# Fitting a Helical Minibinder to Phosphoglycolate Phosphatase

We start with a 63-residue minibinder that lays two helices against the C-terminal region of its target, a bacterial phosphoglycolate phosphatase.

Target sequence: MIALFDLDGTLTDPKTGITRSVQYALERMGRPVPEADELTWMIGPPLIAGFTKLLGMADEAPEAVRLYRERFSDVGLFENEVYAGIPAVLRILQDKGIRLYVATSKPHVFARRILDHFELSRFFVGIYGSELDNRNADKRDLIRHILEQERFDPAQAVMIGDREHDAIGAKANGIMSIGVTWGYGSREELLAAGVACLVDDPQALEELVVTLTAPKPHRAATL

Starting design: SEELERRYRRLQSMARYALYQIQYYRKEYDKTGDEEAKRELEKYRKIITEILKELREVKEEER

Structure prediction before any mutation:
Amino acid sequence: MIALFDLDGTLTDPKTGITRSVQYALERMGRPVPEADELTWMIGPPLIAGFTKLLGMADEAPEAVRLYRERFSDVGLFENEVYAGIPAVLRILQDKGIRLYVATSKPHVFARRILDHFELSRFFVGIYGSELDNRNADKRDLIRHILEQERFDPAQAVMIGDREHDAIGAKANGIMSIGVTWGYGSREELLAAGVACLVDDPQALEELVVTLTAPKPHRAATL
Amino acid sequence: SEELERRYRRLQSMARYALYQIQYYRKEYDKTGDEEAKRELEKYRKIITEILKELREVKEEER
Repeated sequence: MIALFDLDGTLTDPKTGITRSVQYALERMGRPVPEADELTWMIGPPLIAGFTKLLGMADEAPEAVRLYRERFSDVGLFENEVYAGIPAVLRILQDKGIRLYVATSKPHVFARRILDHFELSRFFVGIYGSELDNRNADKRDLIRHILEQERFDPAQAVMIGDREHDAIGAKANGIMSIGVTWGYGSREELLAAGVACLVDDPQALEELVVTLTAPKPHRAATL
Repeated sequence: SEELERRYRRLQSMARYALYQIQYYRKEYDKTGDEEAKRELEKYRKIITEILKELREVKEEER
């Protein structure tokens, strides 16, 4: 069994770092600066797409990303918190022989630094993210890339994430998805995107993933 | 205990069945728009949520 995890809004809460770095970029561009709570929709999807929507034009999105990264690369990536219960869940899943991977739209260089900082990297067989030039930022492309590199059976994998893009990317690659409700996606967006089910806390997630690895009982042996 | 282990395995078997039904009915609803398929999908999503609560309780009792 393979478990693919999104990072932002699933393993760690990046709200402070992401929203402050977006605010920094907008201020530097002379644009109105929304409150952090008005920017949480940007948490999860590829950053370039978020700035394109925020600015109303694609032309300025690359400069916004560059300015964002000025703050994010040094300060913002550590304005972050691990969700309570996540380290214990990762340990238990690893102990049960489940191979764990990170699949994030965030650039893999930043994702690795975040995971190293929180001492979570050791749980993961691989840490996958986008390139700084936005290649593999789309979850469909990223998950396909992981399948090609790791050569596992999609039927033996599950994608775990908090946003619709996680479910969409998993579906495009023949992988089941589980929606987590403690991140930044709504229950409605996750259900509409086709998650198999929702879990409300890391313990429920652990139990569901362990259930997926259990041997299928022989019907004659089930009483 | 042996009783708790048997109950745990039964709950896991029920959860796997519910997950299979969810995948089946979601695919059927996506293809056809059949409202009965949607209703079955929602039913099994509710069932899996309840089973996960029971699995937690069994695990905590064994601890």

All structures and outcomes here come from computation, and none from experiment.

On the binder's first helix, Y8 hydrogen-bonds to target E207, and R16 to the target backbone at T211, L212 and A214. Binder L19 rests on target L208 and L212, I22 on A196, and Q23 on M176. Binder R26 meets target G194, close to the like-charged K171, which forms a salt bridge with binder D30.

On the second helix, R45 reaches target L191 and V195, while I48, L52 and L55 together cover target C197, E207 and L208. Binder R56 pairs with target D201, and K59 with E206 and E207. We compare each candidate with the best so far, called the working design.

## 1. R16F/D30S

Q: What happens when R16F/D30S takes two charges off the first helix?

A: The candidate ranks far worse and has no dependable pose. Phenylalanine cannot donate arginine's hydrogen bonds to the target backbone, and serine cannot form a salt bridge with target K171. Either loss could be responsible.

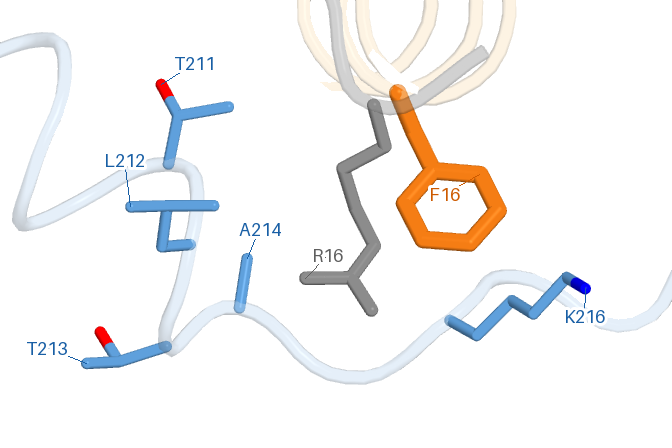
R16F laid onto the earlier pose, with the old side chain gray, the new one orange, and target T211, L212, T213, A214 and K216 blue. Here and below, any dashes link polar atoms that lie close in one sampled model; the text counts only contacts that most of the models share.

## 2. I22V/K38L

Q: How does I22V/K38L fare, with one change on each helix?

A: It ranks better and becomes the working design. The smaller V22 still rests on target A196, and position 38 has no lasting target contact before or after. Elsewhere, binder R45 gains a hydrogen bond to the backbone of target L191, while I48 leaves target L208. The binder may settle a little differently, but we cannot credit either change alone.

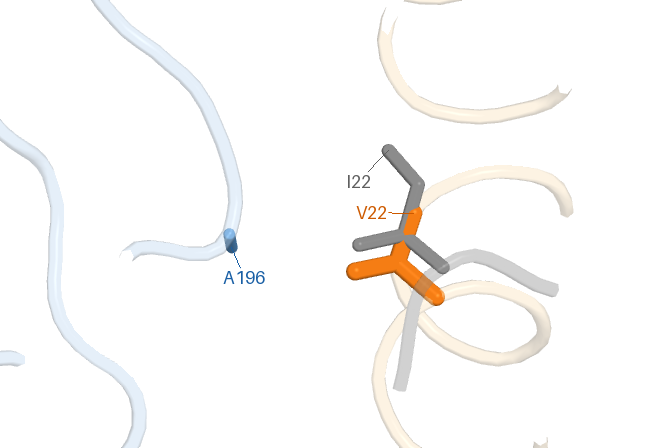
I22V beside target A196.

## 3. Y8N/Y20I

Q: Y8N/Y20I replaces two tyrosines on the first helix. What would you expect?

A: This pair comes out far behind in the prediction. Y8 lies against target E207 and hydrogen-bonds to it, Y20 leans on target P217, and neither replacement keeps a regular contact. Binder R16 also loses its bonds to the backbone of target T211 and L212. The shorter side chains plausibly lack the reach of the rings.

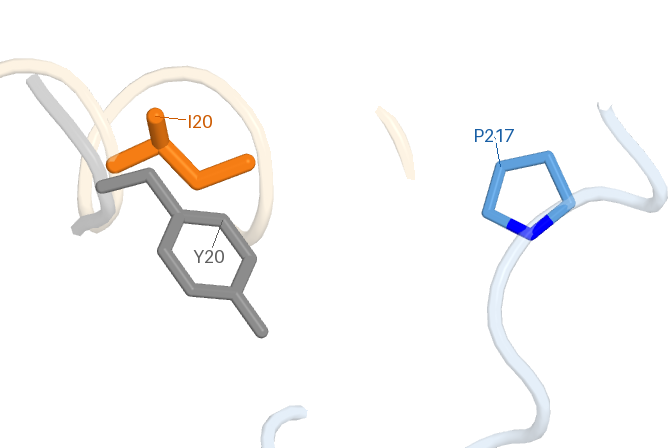
Y20I next to target P217.

## 4. A15R/L55M

Q: Where does A15R/L55M land, putting a long, flexible side chain on each helix?

A: It ranks far worse, and the binder cannot be placed reliably. In the working design, A15 only grazes target T211 and L55 lies against target E207. A large, charged arginine may fit poorly beside T211, though methionine could share the blame.

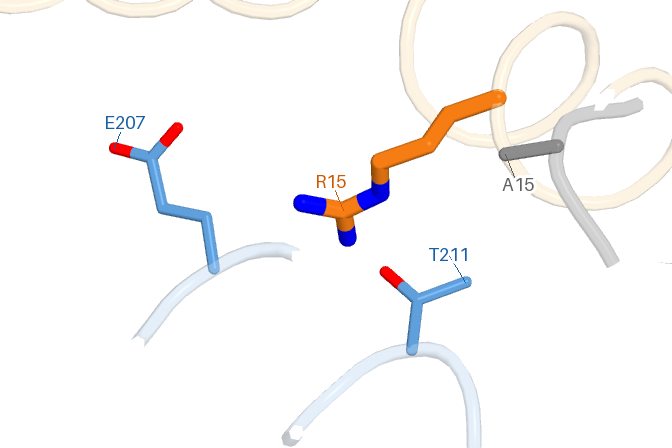
A15R with target E207 and T211.

## 5. L55R

Q: What does L55R do by adding a positive charge to the second helix?

A: The design ranks worse. R55 stays against target E207 and adds a salt bridge to it, but binder Y8 loses both its packing and its hydrogen bond there. R16 also loses its bond to the backbone of target T211, despite some new packing elsewhere. Arginine seems to compete with Y8 for the same glutamate, so a new salt bridge may cost more than it brings.

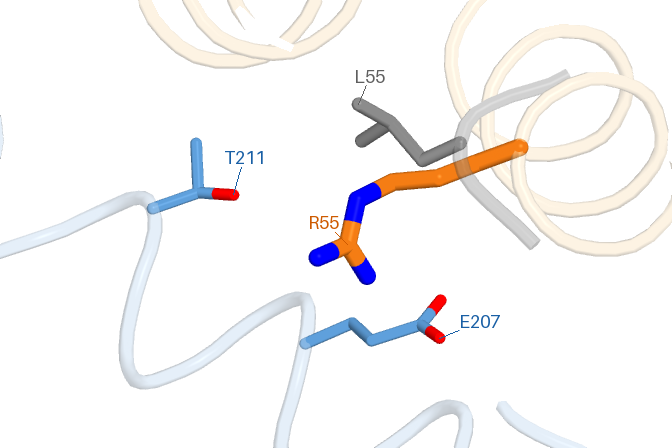
L55R alongside target E207 and T211.

## 6. A15V/K46E

Q: A15V/K46E enlarges a first-helix residue and reverses a charge on the second. Does the ranking move?

A: It stays about the same, so neither change is kept. V15 sits more fully against target T211 than alanine does, while position 46 remains out of regular contact. Binder R16 loses contacts with target L212 and P215, and L19 with target L208, which may offset the new packing.

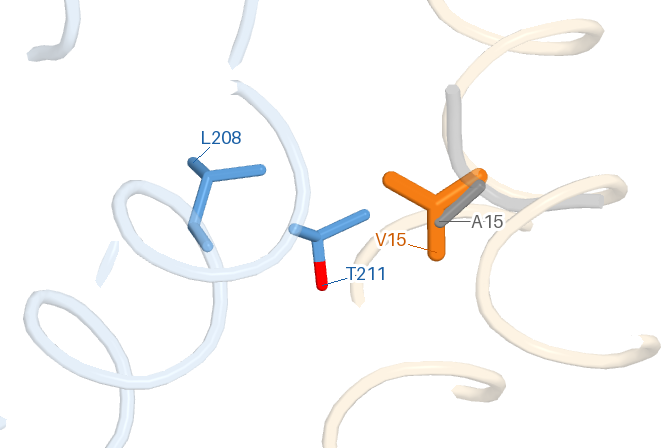
A15V near target L208 and T211.

## 7. R16Y/R45D

Q: Suppose we replace an arginine on each helix, with R16Y/R45D. What follows?

A: The candidate falls far behind in the prediction, without a trustworthy pose. Both arginines donate hydrogen bonds to the target backbone, R16 around T211 to P215 and R45 at L191 and V195. Tyrosine has only one donor group, and aspartate brings negative charge toward carbonyl oxygens, so both sites probably suffer.

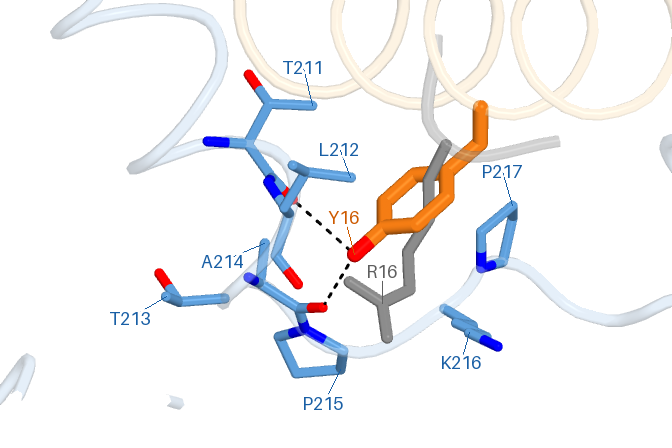
R16Y beside the target stretch from T211 to P217.

## 8. L55I

Q: L55I only moves a branch within a second-helix side chain. Does that matter?

A: Yes, it comes out ahead in the prediction and joins the working design. I55 lies against target E207 as leucine does, and binder Q12 now touches target T211 and A214. Branching nearer the backbone may let the neighbouring helix sit more snugly. Here a single change earns the credit, although the new contacts appear elsewhere.

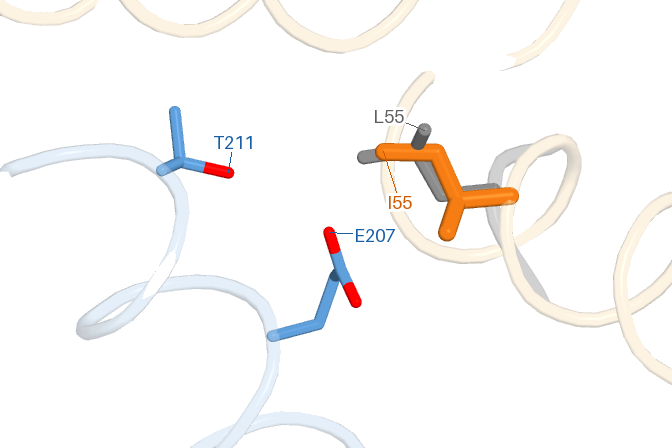
L55I with target E207 and T211.

## 9. A15Y/Y17M

Q: How about A15Y/Y17M, which adds one ring to the first helix and removes another?

A: It ranks far worse, leaving the pose uncertain. Tyrosine may be too bulky where A15 just brushes target T211. The candidate also gives up the Y17 ring, which lies along target P217, A220 and L223, and we cannot separate the two effects.

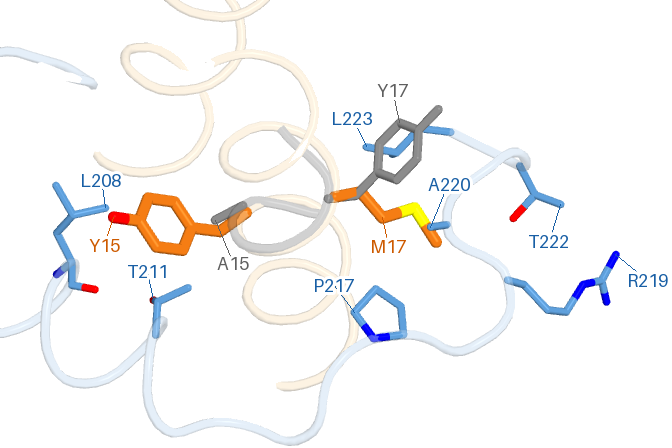
A15Y/Y17M laid onto the earlier pose, with target residues including L208, T211, P217, A220 and L223.

## 10. Y8F/R45K

Q: Y8F/R45K keeps a ring on the first helix and a positive charge on the second. How does it compare?

A: The prediction puts it far behind, with no reliable placement. Phenylalanine lacks the hydroxyl that bonds to target E207. Lysine lacks the broad guanidinium group with which R45 can span the backbone of target L191 and V195. These hydrogen bonds may matter more than overall resemblance, though neither change is tested alone.

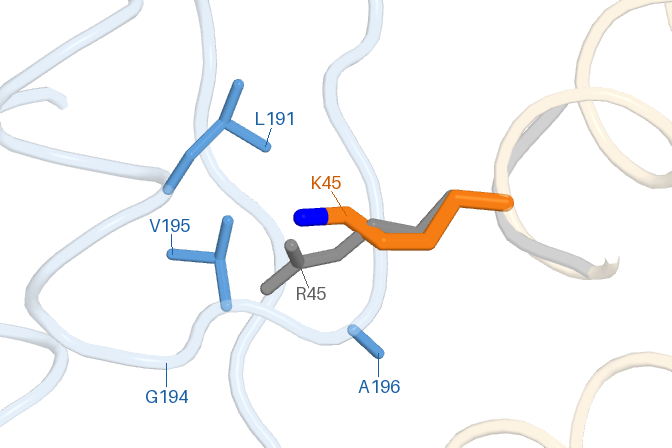
R45K laid onto the earlier pose, near target L191, G194, V195 and A196.

## 11. E35Q

Q: What comes of neutralizing a second-helix glutamate with E35Q?

A: The candidate ranks about level and is not carried forward. Neither side chain consistently touches the target, which probably explains the result. A new contact between binder Y20 and target K216 brings no evident benefit.

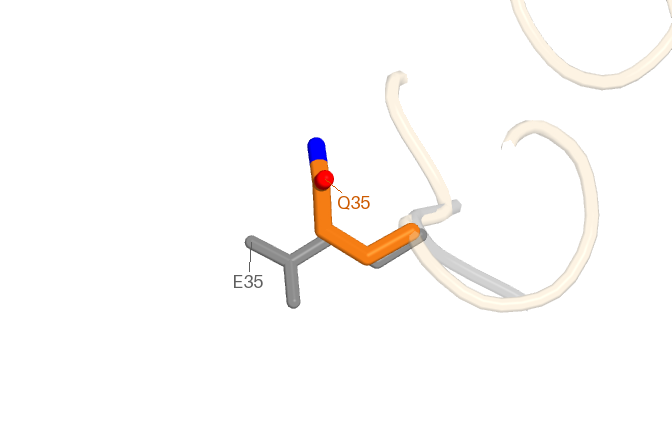
E35Q, with no target residue near enough to draw.

## 12. R16W/R45H

Q: R16W/R45H swaps an arginine on each helix for a nitrogen-bearing ring. Which way does it go?

A: It ranks worse. W16 hydrogen-bonds to the backbone of target T211, replacing arginine's bonds to A214 and P215. H45 bonds to the backbone of target V195 and A196, replacing the L191 and V195 pair. Both rings pack against the target, but binder Y8 loses its hold on target E207. Their donor groups may preserve a pose while only partly substituting for arginine.

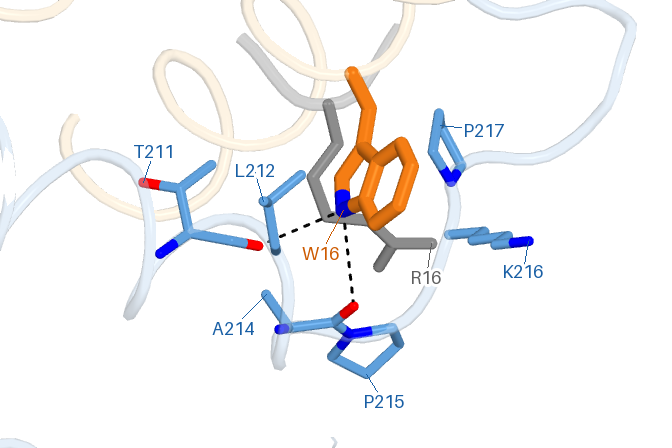
R16W among target T211, L212, A214, P215, K216 and P217.

## 13. L52Y/R56K

Q: What about L52Y/R56K, on neighbouring turns of the second helix?

A: This candidate ranks far worse. Y52 keeps leucine's contacts with target E207 and L208 and adds a hydrogen bond to T211. However, K56 scarcely reaches target D201, arginine's salt-bridge partner, and binder Q12 comes away from target T211 and A214. The lost bridge, crowding by the ring, or both could outweigh the added bond.

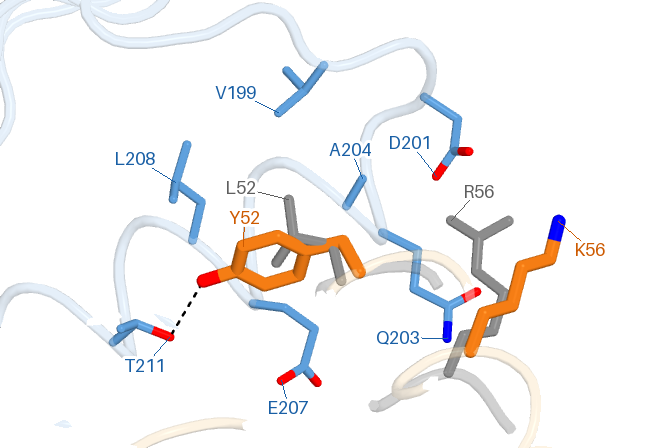
L52Y/R56K with target residues including D201, E207, L208 and T211.

## 14. R63A

Q: Does trimming the binder's last residue with R63A make a difference?

A: The prediction is essentially unchanged, and the working design keeps R63. This loop position has no persistent target contact with either side chain, so there is presumably little to lose.

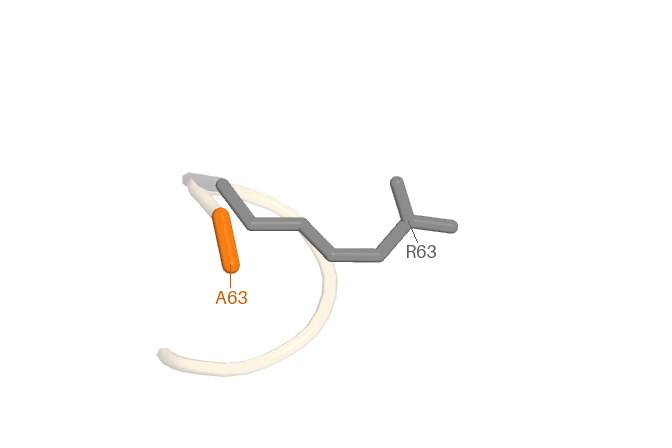
R63A, with no target residue within drawing distance.

## 15. A15I/E42N

Q: A15I/E42N puts a branched side chain on the first helix and removes a charge from the second. Your guess?

A: It ranks better, and both changes enter the working design. I15 rests against target T211, which alanine hardly reaches, while position 42 stays out of regular contact. The added packing is a tempting explanation, but valine also makes that contact in candidate 6 without a gain, and E42N may contribute. Some packing is even lost, including that of binder L19 on target L208.

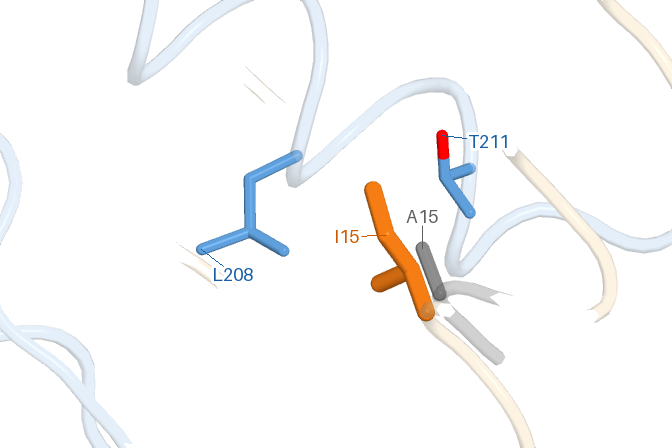
A15I beside target L208 and T211.

## 16. E54Q/E57R

Q: What if E54Q/E57R makes the second helix more positive?

A: The two designs come out roughly even, so the working design stands. Neither position holds a target contact before or after, and the shift in charge appears to count for little here.

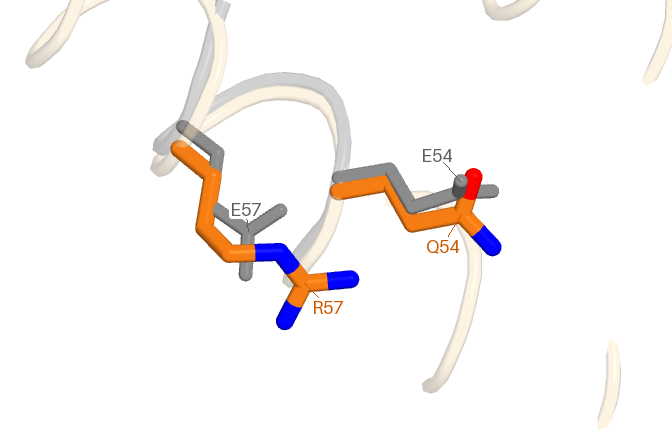
E54Q/E57R, with no target residue close enough to show.

## 17. I48V/E54Q

Q: How does I48V/E54Q do, shortening one second-helix side chain and neutralizing another?

A: It comes out far behind in the prediction and is dropped. V48 still touches target C197, and position 54 still has no regular partner, so the contacts do not explain the fall. Because E54Q is tolerated in candidate 16, suspicion falls on the smaller valine, although it is never tested alone.

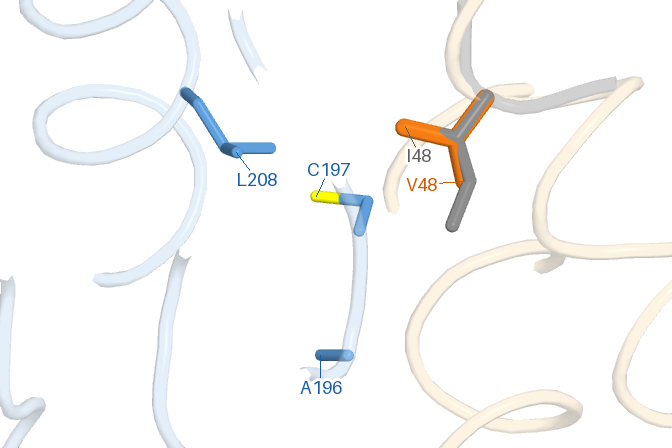
I48V near target A196, C197 and L208.

## The resulting design

The best design is candidate 15, which carries A15I/I22V/K38L/E42N/L55I and ranks far better than the start, with a confidently predicted interface.

Final design: SEELERRYRRLQSMIRYALYQVQYYRKEYDKTGDEEALRELNKYRKIITEILKEIREVKEEER

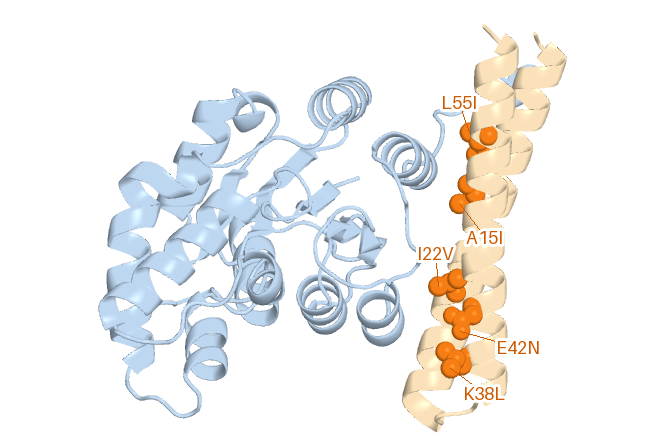
The whole final complex, with the target pale blue, the binder pale orange and the side chains that differ from the start as orange spheres.

## What this target wants from a binder

The predictions favor arginines at binder positions 16 and 45, donating hydrogen bonds to the target backbone at T211 and at L191 and V195, and a tyrosine at 8 bonded to target E207. Every candidate that replaces one of these ranks lower, though always with a second change present. The best design also keeps salt bridges from binder D30, R56 and K59 to target K171, D201 and E207, respectively.

Between these polar contacts, the predictions favor aliphatic side chains of particular shapes: binder I15 on target T211, L19 on L212, V22 on A196, I48 on C197, L52 on E207 and L208, and I55 on E207. Isoleucine at 55 is the only improvement traced to a single change.

They argue against arginine at 55 and, less certainly because the changes come in pairs, against arginine or tyrosine at 15, tyrosine at 52, and shorter side chains at 48 or 56. Altering charges away from the interface, at 35, 54, 57 or 63, appears to offer little. An added salt bridge or hydrogen bond is best judged by what happens to the contacts around it.